Client: Which surface of the target does this minibinder cover?

Consultant: A mostly helical patch, with adjoining loops, on transcription antitermination factor NusB from Candidatus Roizmanbacteria. The 63-residue binder lays its second and third helices across it.

Client: Here is the target: MISMDIRHDQRIKIIQELYRNTFFAKDSPPSLAVAKTRDIIENATQINDYIKKYAQKFPIEKIAKVDLAILQLAVYELVFEKKEPPKVIINEAIELAKEMGSGRSFAFINAVLGKIYQQHYAGQPKKT

And the starting binder: SILDEIINLKKKFDEGKVKDPFEFLKKMIQLITQLEESGNEELAEKYKKIFKEYYKKIEKKEQ

Modelled complex:
Amino acid sequence: MISMDIRHDQRIKIIQELYRNTFFAKDSPPSLAVAKTRDIIENATQINDYIKKYAQKFPIEKIAKVDLAILQLAVYELVFEKKEPPKVIINEAIELAKEMGSGRSFAFINAVLGKIYQQHYAGQPKKT
Amino acid sequence: SILDEIINLKKKFDEGKVKDPFEFLKKMIQLITQLEESGNEELAEKYKKIFKEYYKKIEKKEQ
């Protein structure tokens, strides 16, 4: 039986790889078990620009490293890969934040991803 | 305390009592993040270096 848990476990592995990657010099990158992690790292400049734009309260350097890794994966899936429904991607990011982050991680991640979702997937502007 | 939890987790790994290295790394990240959030940056930086060492050790076993 191919389990939906395999996709969740792959996301955890990607986040662990992204998390530890912050501790390596760029000229000596760690080996990567998941190909998607390489794609995220190769697009890190554009991905981080999205995070900077929508995480306005916190410079990217002050975002907790696990929160940054979760956001990098979610932004990649939402904006670059576009293979899964956006609400699935966001719900997974929130669950990963609960599992790997602090008590404040999921609210922060939800706020950032909600803004990105509005920009890229909301079909209609919300009335004020 | 967060510090007590991470010391105990490290001790359990060092004693060979961790059965799932994947869950060990996941829990360690969570505790380090709690240190960051609480303003314990020096402790958080210490345990990030320790995390890197454990990740490397686990990675070698999987290869």

How should I read the outcomes?

Consultant: Every gain, loss or lack of change is a computed estimate rather than a measurement, as is every structure. Each mutant is made from, and compared with, the best design so far.

Client: What does F51E/E59R do in helix 3?

Consultant: It is predicted to be very harmful. Binder Phe51 originally rests against target Tyr19, Arg20 and Phe23, while binder Glu59 forms a salt bridge with that arginine. The mutant has no reliable pose. Burying a charge or facing arginine with arginine could each be responsible.

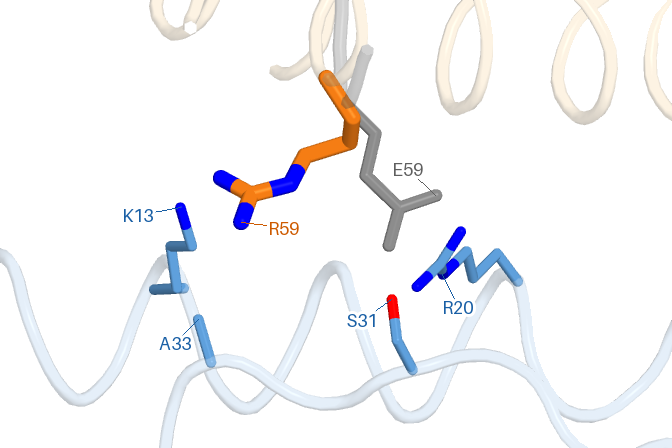
E59R overlaid on the earlier pose near target Arg20 and Ser31, with the old side chain gray, the new orange and target residues blue. These views use one predicted model apiece and draw its polar contacts as dashes; the discussion ignores those that don't recur across predictions.

Client: And E37A, in helix 2?

Consultant: The modelled interface improves, so this replacement is kept. Glutamate offers a hydrogen bond to target Ser102 and a salt bridge to Arg104, whereas alanine only grazes Ser102. Those losses don't explain the gain.

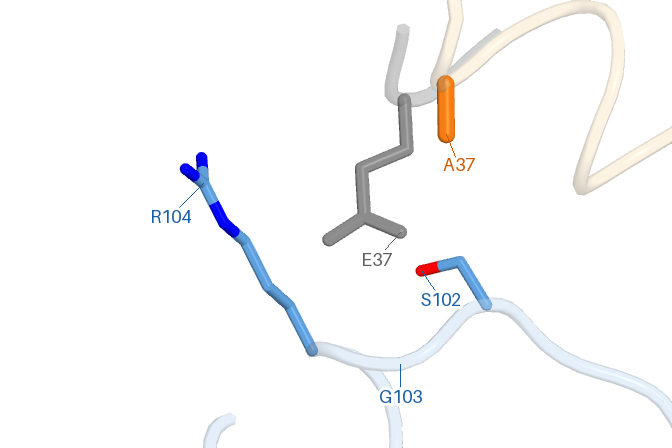
E37A beside target Ser102 and Arg104.

Client: What about L25S/F51V, one in each helix?

Consultant: That pair is expected to hurt and is dropped. Binder Ser25 scarcely reaches target Gln16, where leucine packs, and binder Val51 retains only a trace of contact with target Tyr19. Both smaller side chains probably leave gaps.

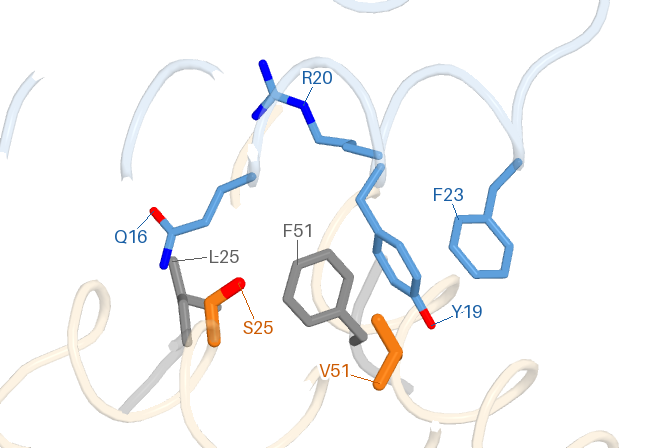
L25S/F51V with target Gln16, Tyr19, Arg20 and Phe23.

Client: How does E59Q fare?

Consultant: It is predicted to bind much more weakly. The salt bridge to target Arg20 and hydrogen bond to Ser31 disappear, leaving glutamine brushing target Ala33. In this design, the glutamate seems to supply an important polar link to the arginine.

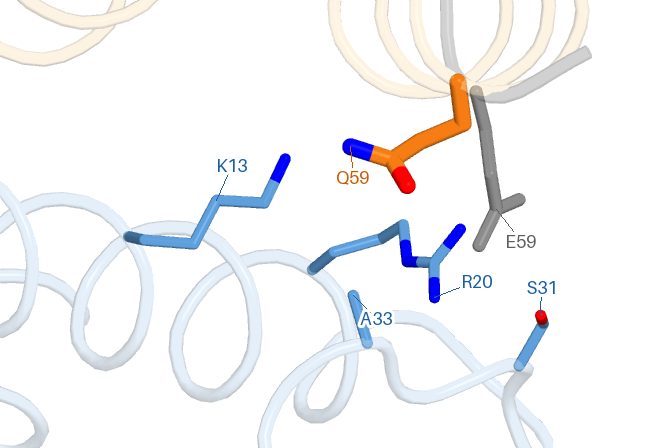
E59Q near target Arg20, Ser31 and Ala33.

Client: And I29S/F51V?

Consultant: The modelled interface deteriorates sharply. Binder Ile29, on helix 2, nestles among target Gln16, Tyr19, Val66 and Met100. Shrinking it along with binder Phe51 leaves no dependable placement, plausibly because both helices lose hydrophobic bulk.

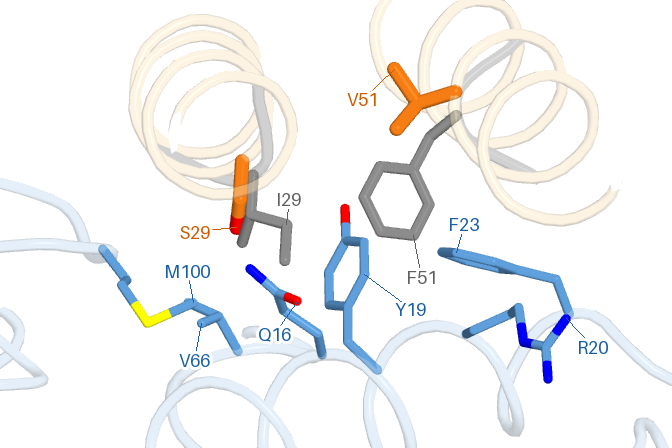
I29S/F51V overlaid on the earlier pose near target Tyr19, Phe23, Val66 and Met100.

Client: What happens with K26R/Y55F?

Consultant: It is expected to hurt badly. On binder helix 2, Arg26 still lies against target Ile12 and Met100, but a backbone hydrogen bond replaces the salt bridge to target Glu99. On helix 3, binder Phe55 keeps the ring packing without the hydroxyl, and binder Glu59 ends up near the like-charged target Glu17. Either replacement could be to blame.

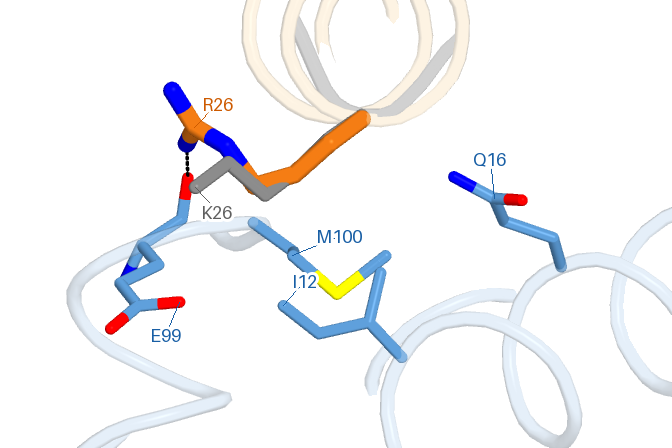
K26R beside target Ile12, Glu99 and Met100.

Client: And I29S alone?

Consultant: This is predicted to be severely harmful, with no trustworthy pose. A small polar serine presumably cannot fill the largely hydrophobic site around target Tyr19, Val66 and Met100, even with binder Phe51 intact.

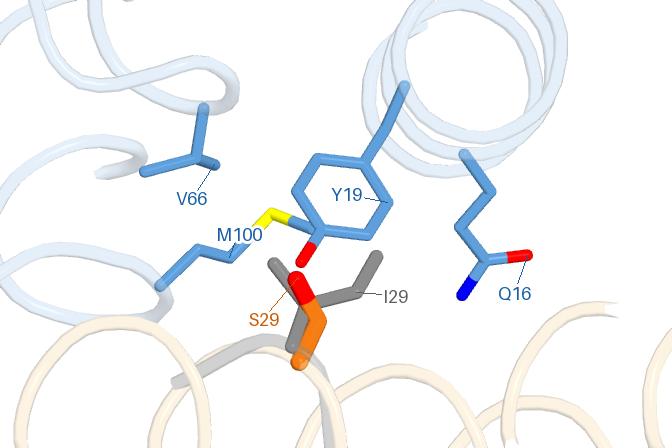
I29S overlaid on the earlier pose among target Gln16, Tyr19, Val66 and Met100.

Client: What about Q30E/K52M/E59M?

Consultant: That mutant is predicted to bind far more weakly. Binder position 30, on helix 2, largely lets go of target Glu99 and Met100. Binder Met52 packs more broadly but lacks lysine's hydrogen bond to the target Phe23 backbone, and binder Met59 cannot pair with target Arg20. That echoes E59Q, though the three effects aren't separable.

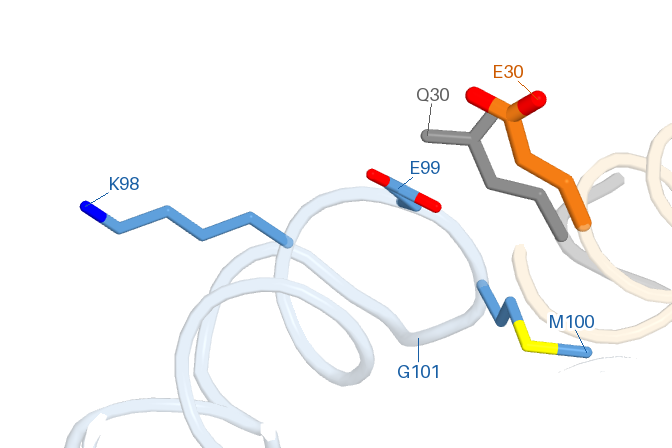
Q30E near target Glu99 and Met100.

Client: How about Y55Q?

Consultant: The modelled interface deteriorates greatly. Binder Tyr55 lies against target Gln16 and Arg20, and with glutamine there the binder cannot be placed with confidence. The broad ring probably supplies packing that a flexible amide cannot.

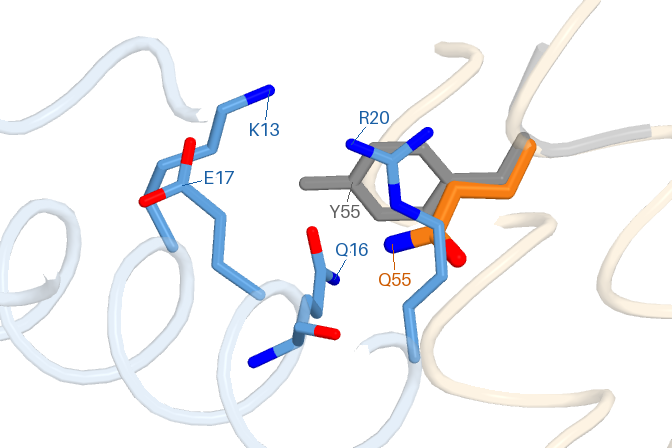
Y55Q overlaid on the earlier pose beside target Gln16, Glu17 and Arg20.

Client: And F22M, in helix 2?

Consultant: It is expected to help and is carried forward. Methionine keeps the packing on target Asp9 and Ile12 and the backbone hydrogen bond to Gln16, but gives up target Lys13. Binder Phe51 also loses touch with target Phe23. A flexible side chain may fit more easily, though the contacts offer no clear reason.

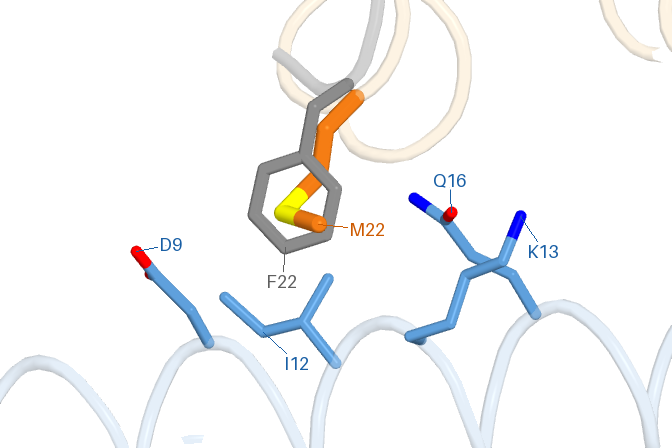
F22M among target Asp9, Ile12, Lys13 and Gln16.

Client: What does F51Y/K52R do?

Consultant: It is predicted to be harmful. Binder Tyr51 adds a hydrogen bond to the target Gln16 backbone. However, binder Arg52 settles against target Arg20, abandoning lysine's contact with target Phe24 and salt bridge to Asp27. Those losses may outweigh the new bond.

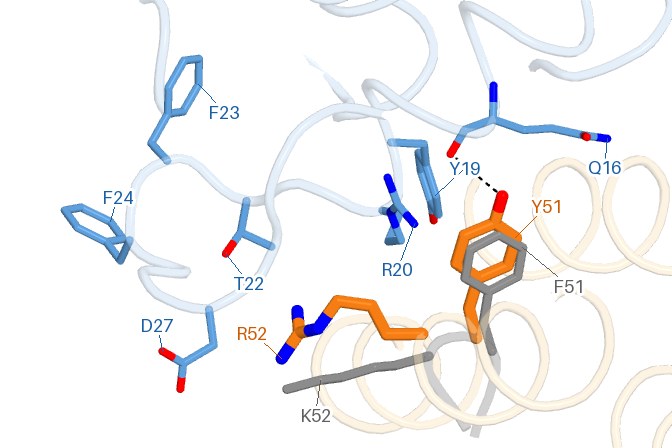
F51Y/K52R with target Gln16, Arg20, Phe24 and Asp27.

Client: And I29H/K48V?

Consultant: This pair is expected to hurt a great deal, and no credible pose emerges. Binder Lys48, on helix 3, had been leaning on target Phe23. Given I29S, a polar histidine in the isoleucine's site is the likelier culprit, but it isn't isolated here.

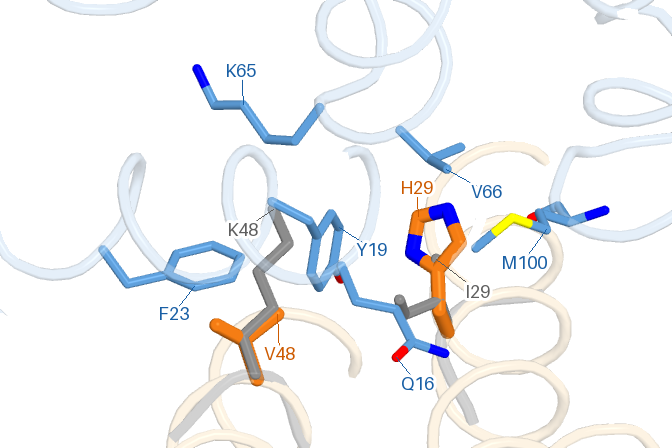
I29H/K48V overlaid on the earlier pose near target Tyr19, Phe23, Val66 and Met100.

Client: What about K48G/K56D, both in helix 3?

Consultant: The modelled interface improves, making this the best design so far. Binder Asp56 takes over from Glu59 in bridging to target Arg20, which the old lysine hardly reaches. Binder Gly48 makes little contact, but binder Glu45 now meets target Phe23, and binder Glu36 engages target Ala64 and the Lys65 backbone. Better charge matching and extra room may both contribute.

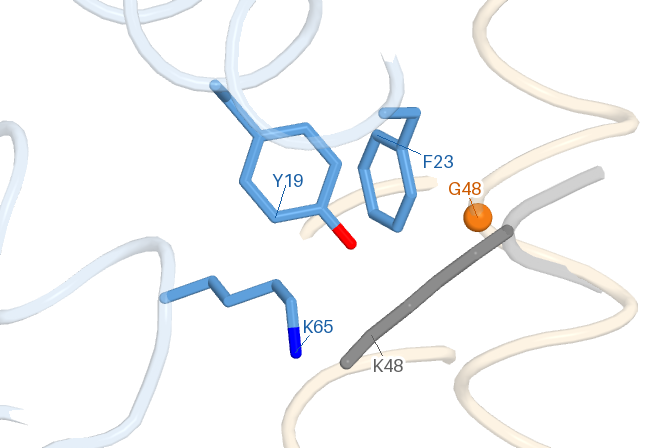
K48G near target Tyr19, Phe23 and Lys65.

Client: And K52A/D56N/E59Q?

Consultant: It is predicted to bind more tightly, so all three stay. Binder Ala52 still touches target Phe23 and Phe24, while removing a positive charge from beside target Arg20. The salt bridge to that arginine gives way to hydrogen bonds from binder Asn56 and Gln59. E59Q may be acceptable now because the glutamate has already lost its salt bridge.

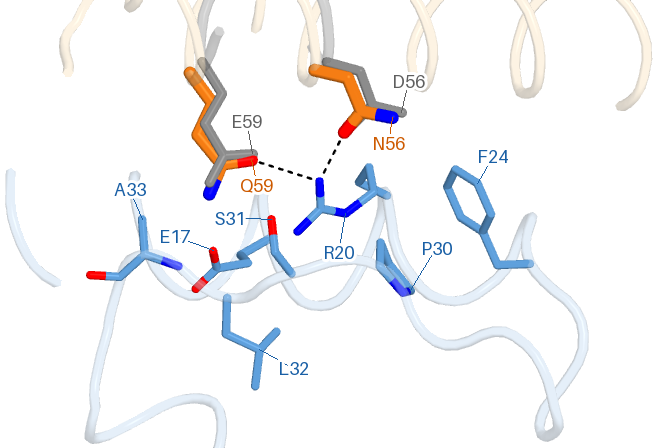
D56N/E59Q around target Arg20, Ser31 and Ala33.

Client: How does N56E fare?

Consultant: It is predicted to be harmful. Binder Glu56 gains a salt bridge to target Arg20, but binder Gln59 loses its hold on target Arg20 and Ala33. The longer side chain may upset the shared arrangement.

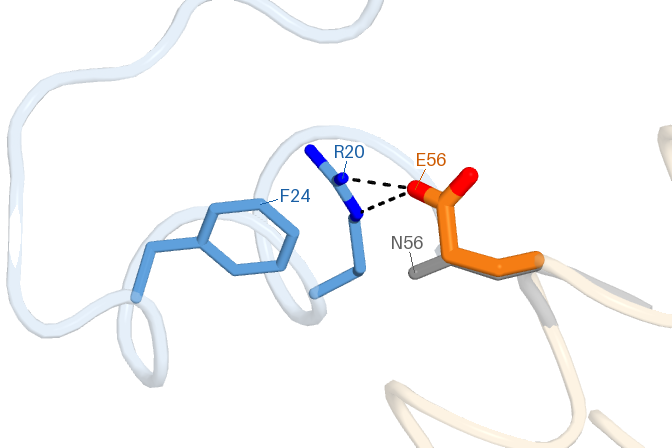
N56E beside target Arg20 and Phe24.

Client: What about G48K/F51S?

Consultant: The modelled interface deteriorates markedly. Binder Lys48 rests on target Tyr19 and Phe23, but binder Ser51 loses nearly all the ring's packing. Binder Glu36 also parts from target Ala64 and Lys65, and binder Glu45 from target Phe23. Both a cavity and renewed crowding are plausible causes.

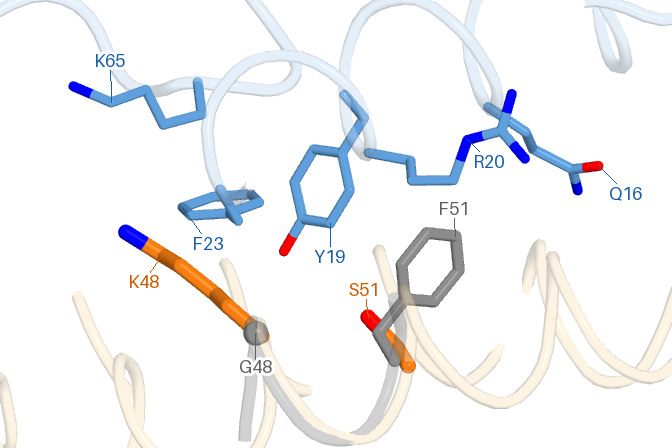
G48K/F51S with target Tyr19, Arg20, Phe23 and Lys65.

Client: And N56V?

Consultant: It is predicted to bind more weakly. Valine touches target Arg20, but its side chain cannot hydrogen-bond, and binder Gln59 turns from that arginine to target Lys13. As with N56E, disturbing the paired hydrogen bonds seems costly.

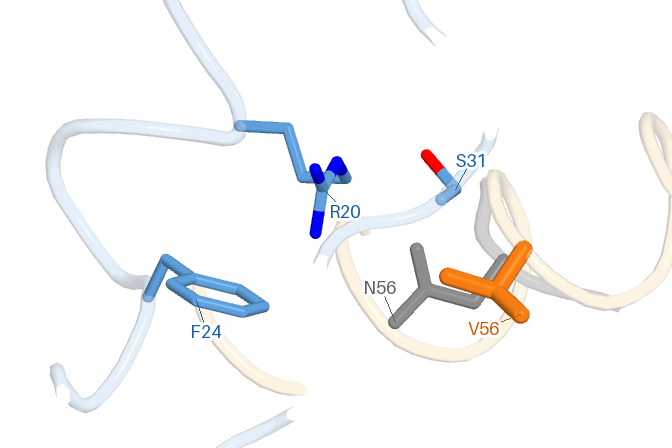
N56V near target Arg20, Phe24 and Ser31.

Client: Which design comes out best overall?

Consultant: The one carrying F22M/E37A/K48G/K52A/K56N/E59Q, predicted to bind far more tightly than the start: SILDEIINLKKKFDEGKVKDPMEFLKKMIQLITQLEASGNEELAEKYGKIFAEYYNKIQKKEQ

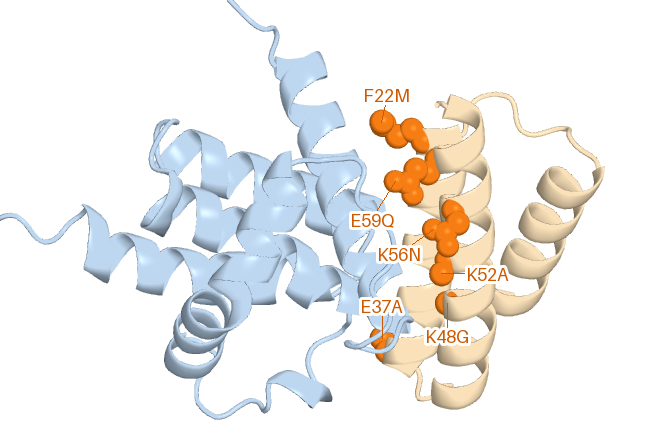
The whole final complex, with the target pale blue, the binder pale orange and side chains that differ from the start as orange spheres.

Client: So what does this target want from a binder?

Consultant: The predictions favor a hydrophobic center: binder Ile29 against target Tyr19, Val66 and Met100, with the binder's Phe51 and Tyr55 rings along target Gln16, Tyr19 and Arg20. Nearby, they favor binder Met22 against target Ile12, and the best design retains binder Lys26 opposite target Glu99.

Target Arg20 appears to need polar partners, best supplied here by binder Asn56 and Gln59 together. Small side chains suit binder positions 37, 48 and 52, although only Ala37 is assessed alone.

The predictions argue against small or polar substitutes at binder positions 29 and 51, losing the ring at 55, and removing a polar partner of target Arg20 without providing another. They also discourage adding a salt bridge at the expense of a neighbor's contacts.